Designing a minibinder for a Youngiibacter carbohydrate deacetylase

The target is a carbohydrate deacetylase from Youngiibacter.

Target sequence: MRLIVNADDFGVSRAVNLGIIDCFRKGIVTSATIMMNMPQAEDAVILAKEHGLPVGLHLVMTSGFPVSADVPSLVGEDGRFRKRGEQLKGYSLKDVEKEFRSQIEKALMMGLTPTHLDSHHHVHMEPGISDIVGDLAKELMVPVRIHTKDHIPEGLKGIPSPDRMIASFHGENLSPADLEKAIEAASKYETVELMCHPGYLDTFVMENSSYNKERAKELDVLVSEEAREIVKRHGIELISFKDL

Starting binder: MTLADIKTEEDLEELVQFMQFRLADGDKPPSKEEIEKKIRELIKQGKTDADKDDVYDYLFKLFF

Co-folded model of the target and the binder:
């Protein structure tokens, strides 16, 4: 098994950024995806360059503020993106494309060369949005996140991807044994992505994310000697999206 | 695919894993066991015309 360990939500806060860097330097994290609309996106770009962390883009239309000044179908009266439930029921695909291009442009202007694309709340898997993200991935010449190679949205077909994503690695009771079980369950696939959300905690995360203390638990597992032993024992090759 | 197409435990496991994917994303997602329980309840209630998007919408409203 070739395993990508991707930390989502890079850029959301300083503490999350530092936690992701520690999971890369001391643990099994091999990749991260940056939220370019989040307050600490510039800090994340700087840290990624300093430490050589391979970084893709975590495209966002469901949390925080847009990067574009002109995407009225995506925002409420307060100028924030509508929440996932409401947002996915009525949006303009033109506004989605404009916003995602603005997030990509911001990353490129900061000197980031994205390794791949994924999205917050997996919105790139939605009908119509998948066509937009597929075209953007082709323009950038980068792979995309998928759930499984057995069910690829039409707009993402022919774009390099892992065979399967592990989505079960989360929660307040997470242990190294849960990591091993997740790896074993995915053992029939050659290339696997483990999705994770590690981080240290600061006031921003505690006040603005319902998934807060659990990030510290993921960090503890991902930096543990037991996680490294699991990777070694199973003969896992740790890779990034650059290897696809 | 609809819930009418769930014939085996393997079919159910694949649907549960798909829902884990769609629901698990930095919010407090439900456990695999909670997802499975709710899908079994829908089947028992005769909601056999529900497709993957109908099941997702139900689970999302219930847990979020």
């Amino acid at each position: 098994m070739r395993l990508i360990v991707n930390a989502d939500d890079f850029g959301v806060s300083r503490a999350v950024n530092l936690g992701i860097i520690d999971c890369f330097r001391k643990g099994i994290v091999t990749s991260a995806t940056i939220m370019m609309n989040m307050p600490q996106a510039e800090d994340a770009v700087i840290l990624a360059k300093e430490h050589g962390l391979p970084v893709g883009l975590h495209l966002v239309m469901t949390s925080g503020f847009p990067v574009s000044a002109d995407v009225p179908s995506l925002v409420g009266e307060d100028g924030r993106f509508r929440k996932r439930g409401e947002q996915l029921k009525g949006y303009s695909l033109k506004d989605v494309e404009k916003e995602f291009r603005s997030q990509i442009e911001k990353a490129l202007m900061m000197g980031l060369t994205p390794t791949h694309l994924d999205s917050h709340h997996h919105v790139h898997m939605e009908p119509g949005i998948s066509d937009i993200v597929g075209d953007l991935a082709k323009e950038l010449m980068v792979p995309v996140r998928i759930h499984t190679k057995d069910h690829i949205p039409e707009g993402l077909k022919g774009i390099p991807s892992p065979d399967r994503m592990i989505a079960s690695f989360h929660g307040e009771n997470l242990s190294p044994a849960d990591l091993e079980k997740a790896i074993e369950a995915a053992s029939k696939y050659e290339t696997v992505e483990l999705m994770c959300h590690p981080g240290y905690l600061d006031t921003f995360v505690m006040e603005n994310s319902s998934y807060n203390k659990e990030r510290a638990k993921e960090l503890d597992v991902l930096v543990s000697e037991e996680a490294r032993e699991i990777v070694k024992r199973h003969g896992i090759e740790l890779i990034s999206f650059k290897d696809l | 695919m609809t819930l009418a197409d769930i014939k085996t435990e393997e079919d159910l496991e694949e649907l549960v894993q798909f829902m884990q994917f769609r629901l698990a994303d930095g919010d407090k997602p439900p456990s695999k066991e909670e997802i499975e329980k709710k899908i079994r309840e829908l089947i028992k209630q005769g909601k056999t015309d529900a497709d993957k998007d109908d099941v997702y919408d139900y689970l999302f409203k219930l847990f979020f």

All structures and binding outcomes here are computed predictions, not measurements.

1. Problem: What does D27S+F60H, in a binder loop and helix 3, do to the starting design? Solution: It ranks far worse, with no reliable bound structure. In the template, meaning the best design so far, D27 forms a salt bridge with target R84 and a hydrogen bond with H121, while F60 rests against target R84 and G85. Either change could be responsible.

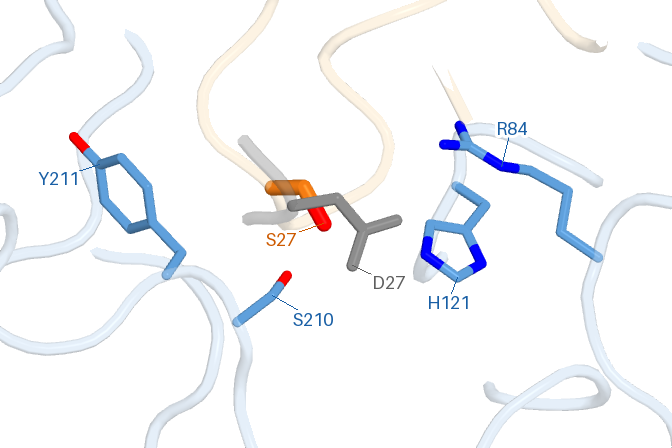
D27S overlaid on the earlier pose, with the old side chain gray, the new one orange, and target R84, H121, S210 and Y211 blue. Only one of the repeated predictions is pictured each time, with dashes for its possible hydrogen bonds; the discussion ignores those that don't recur across predictions.

2. Problem: How does D27S fare alone? Solution: Predicted binding is again far weaker, and the pose is uncertain. This change is damaging by itself, probably because short, neutral serine cannot replace a carboxylate paired with target R84.

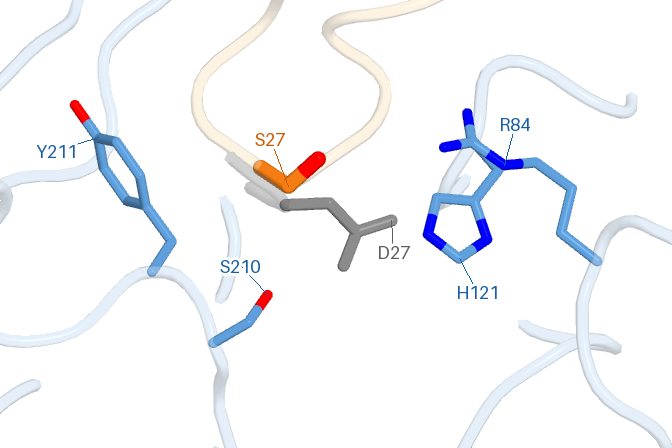
D27S overlaid on the earlier pose, near target R84 and H121.

3. Problem: What about F21Y+R22F in helix 1? Solution: The variant underperforms badly in silico and has no dependable pose. Template F21 nestles among target H122, M125, H147 and M165, and R22 pairs with target E126. An added hydroxyl may fit that pocket poorly, and phenylalanine cannot form the salt bridge, but the effects are not separated.

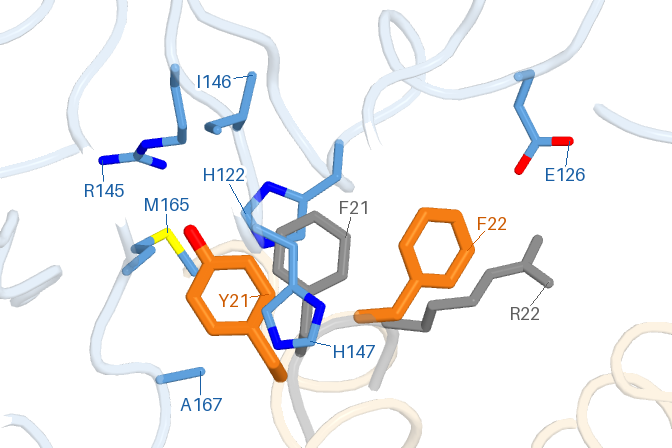
F21Y+R22F overlaid on the earlier pose, near target H122, E126, H147 and M165.

4. Problem: How does F18Y+A24S, in helix 1 and the following loop, compare? Solution: It ranks better and becomes the template. Y18 lies against target H147 just as phenylalanine did. A24 only grazed target A167, H170 and M195, whereas S24 hydrogen-bonds to H122. That bond plausibly helps, though neither change is tested alone.

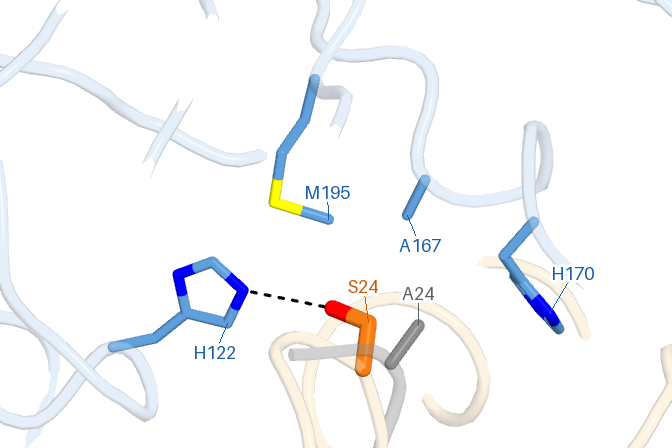
A24S beside target H122, A167, H170 and M195.

5. Problem: What follows from K28I in the loop? Solution: Predicted affinity decreases. Lysine's salt bridge with target E214 gives way to isoleucine contacts with S210 and Y211. Although binder L23 gains a backbone hydrogen bond to target R84, the charge pair seems to be worth more.

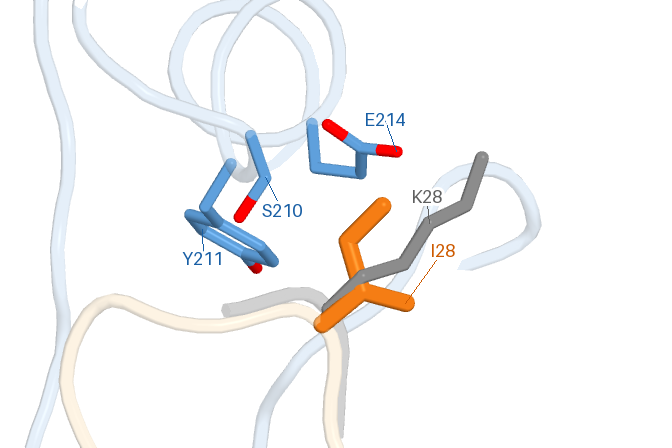
K28I with target S210, Y211 and E214.

6. Problem: What happens with F21A+K28R? Solution: The pair is predicted to impair binding severely, leaving the binder's placement uncertain. Arginine keeps the charge that paired with target E214, whereas alanine removes the ring that sat among H122, M125, H147 and M165. F21A is therefore the likelier cause, though it is not isolated.

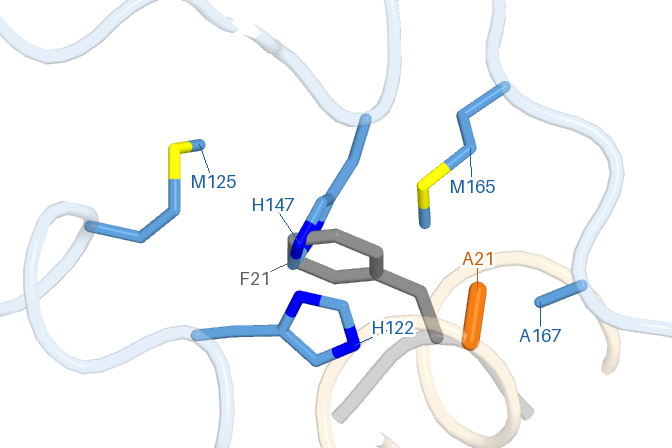
F21A with target H122, M125, H147, M165 and A167.

7. Problem: How does the loop respond to S24D+D25S? Solution: The design ranks far worse and yields no trustworthy pose. The changes replace S24, which bonds to target H122, and D25, which bonds to target H58, H121 and H197 while lying near acidic D8 and D9. The shifted charge may be poorly accommodated, but the contacts cannot settle the cause.

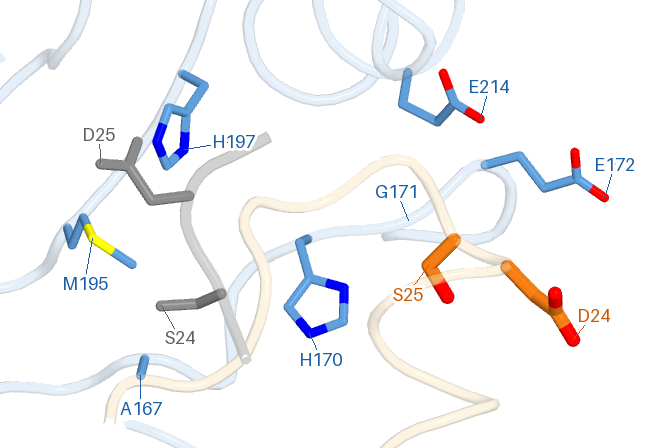
S24D+D25S overlaid on the earlier pose, near target H170, E172, M195 and H197.

8. Problem: What is the effect of E14N in helix 1? Solution: Predicted binding is weaker. E14 forms a salt bridge with target R164, while neutral, shorter asparagine finds no lasting partner. Binder D25 also loses its packing against target H197. Position 14 appears to benefit from a negative charge.

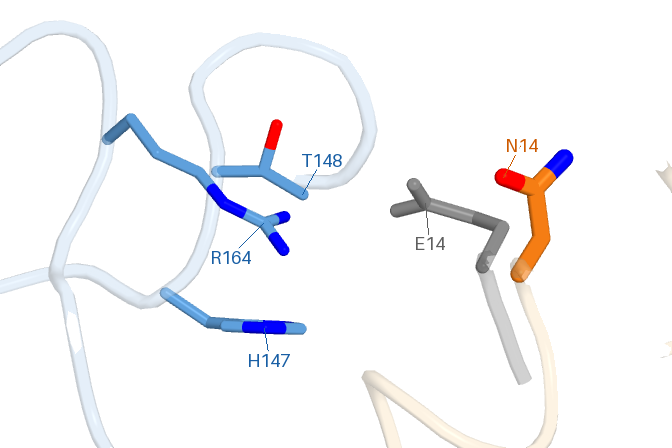
E14N near target H147, T148 and R164.

9. Problem: What does D25G do in the loop? Solution: Predicted affinity increases greatly, making this the new template. Glycine gives up aspartate's hydrogen bonds and only brushes target H120, H121, M195 and H197. However, it also removes a negative charge from beside target D8 and D9. Relief of that repulsion, perhaps with extra backbone freedom, apparently outweighs the lost bonds.

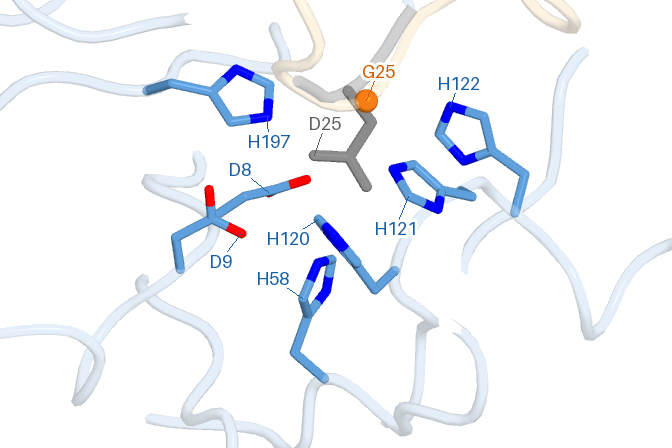
D25G among target D8, D9, H58, H120, H121, H122 and H197.

10. Problem: How does K52L+F60L in helix 3 perform? Solution: It outperforms the template in silico and replaces it. K52 had no stable partner, but L52 meets target H151. L60 keeps the contacts with target R84 and G85 and adds L88. Binder F21 also reaches target A167, R22 reaches M125, and the L23 backbone bonds to R84. Broader packing may explain the gain, which belongs to the pair.

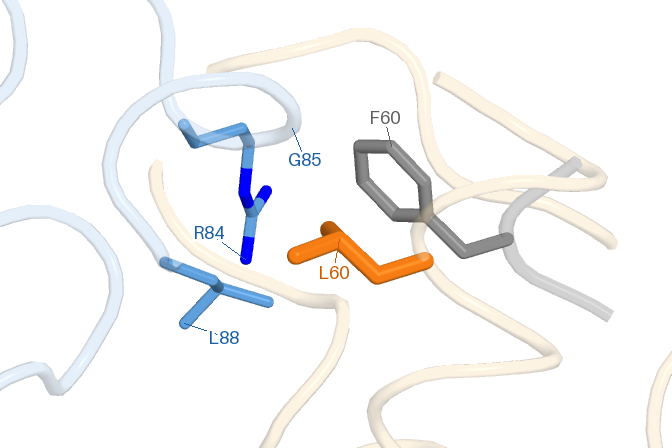
F60L against target R84, G85 and L88.

11. Problem: What comes of G26M+K28L in the loop? Solution: Predicted binding is much weaker. The G26 backbone bonded to target H197 and R215; M26 instead contacts D9 and H120, with backbone bonds to S209 and Y211. L28 touches target Y211 but loses the E214 salt bridge, and binder D27 stops packing against target H121. Added bulk probably displaces the loop, compounding the lost charge pair.

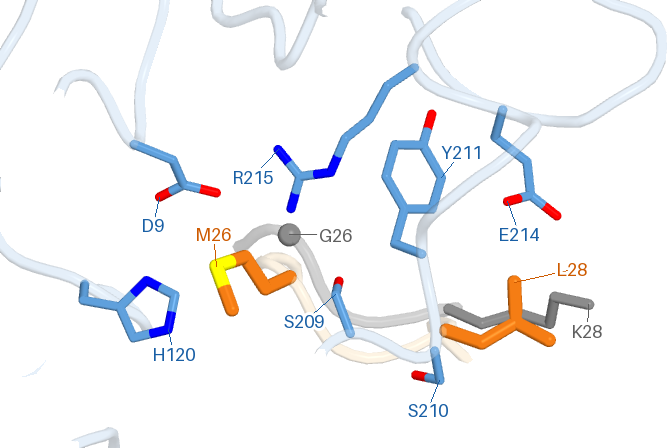
G26M+K28L with target D9, H120, Y211, E214 and R215.

12. Problem: What about Y18A+F64L, in helix 1 and at the C-terminus? Solution: This variant ranks worse. The smaller side chains scarcely reach target H147 and R84, where the respective rings had rested. Binder Q20 gains contact with target A167, but the E14 salt bridge and some F21 and R22 packing disappear. One or both rings probably help seat the binder.

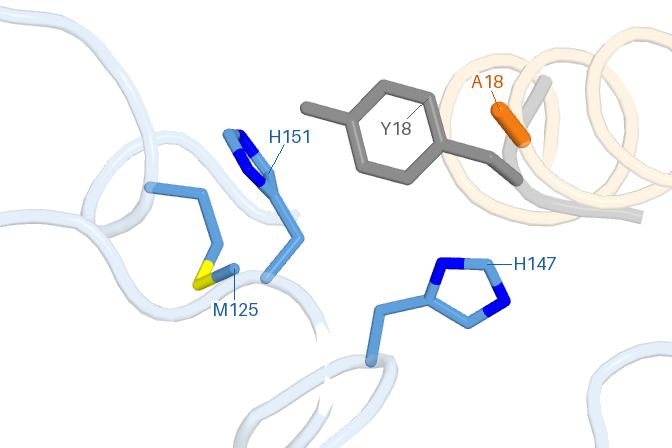
Y18A near target M125, H147 and H151.

13. Problem: How does D53E+K61G in helix 3 compare? Solution: Predicted affinity is essentially unchanged, and the template stays. Like aspartate, E53 touches target P127 and places a negative charge near acidic E126. Neither lysine nor glycine at 61 holds a target contact, which fits the neutral result.

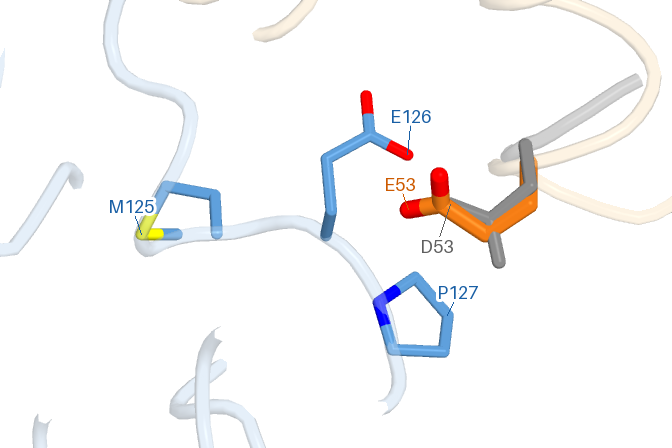
D53E beside target M125, E126 and P127.

14. Problem: What results from L23V+D27I, in helix 1 and the loop? Solution: The changes are predicted to impair binding sharply. V23 preserves the backbone bond to target R84, but I27 loses both the R84 salt bridge and the H121 hydrogen bond. Binder G26, K28 and F64 also lose contacts. Together with step 2, this points to the missing aspartate.

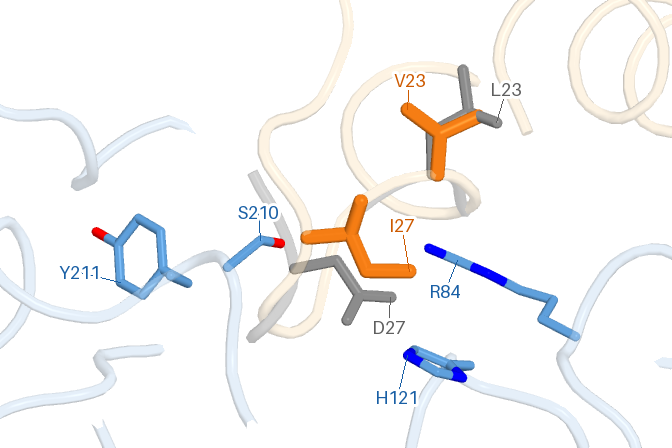
L23V+D27I with target R84, H121, S210 and Y211.

15. Problem: What does I6V do in a loop near the N-terminus? Solution: It ranks about the same and is not carried forward. Neither residue makes sustained contact with the target, so trimming one carbon probably matters little.

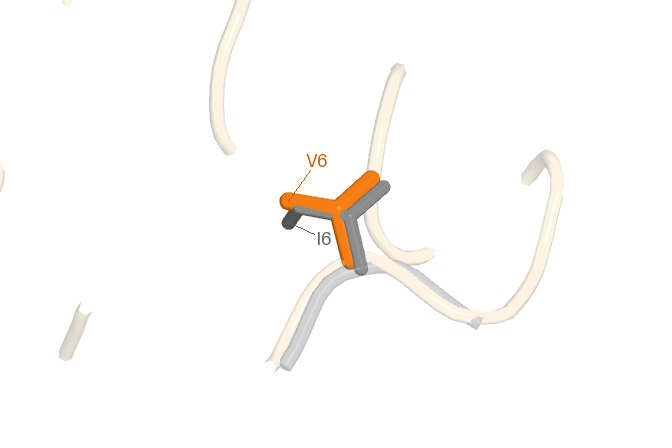
I6V, with no target residue close enough to draw.

16. Problem: How does Q20L+F21I in helix 1 fare? Solution: Predicted affinity decreases steeply. L20 loses glutamine's contact with target S168. I21 retains target H147 and A167 but loses H122, M125 and M165. Neighboring contacts reshuffle, and binder Q17 loses its hydrogen bond to target R164. Branched isoleucine may fill the pocket less well than a flat ring, though Q20L could contribute.

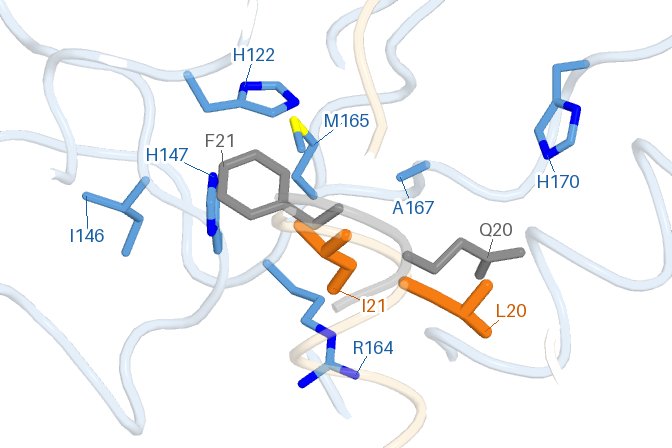
Q20L+F21I near target H122, H147, R164, M165 and A167.

The best design is the template from step 10, carrying F18Y+A24S+D25G+K52L+F60L. It ranks far better than the start, and its interface is predicted with confidence.

Final binder: MTLADIKTEEDLEELVQYMQFRLSGGDKPPSKEEIEKKIRELIKQGKTDADLDDVYDYLLKLFF

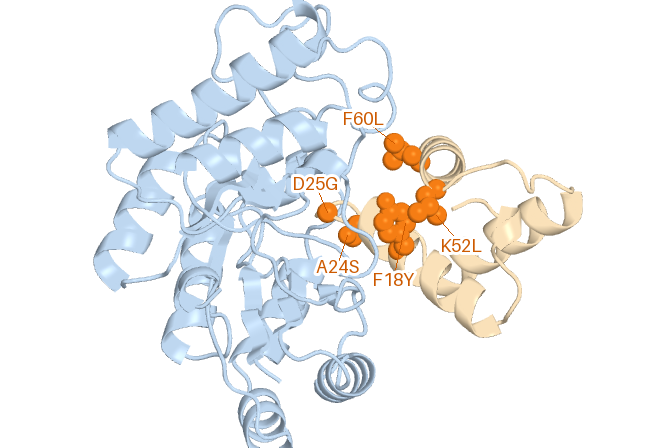
The final complex, with the target pale blue, the binder pale orange, and side chains that differ from the start as orange spheres.

The predictions favor a compact loop with well-placed charges. Single changes support glycine at binder position 25, near target D8 and D9, and three salt bridges: binder D27 to target R84, K28 to E214, and E14 to R164.

Evidence from paired changes is less direct. It favors phenylalanine at 21 in the pocket around target M125 and M165, arginine at 22 facing E126, serine at 24 bonding to H122, and glycine at 26. It also supports aromatic rings at 18 and 64, against target H147 and R84, and leucines at 52 and 60, against H151 and L88.

The predictions disfavor an acid at 25, bulk at 26, replacing F21, and trading the salt bridges for neutral side chains, even where new packing appears.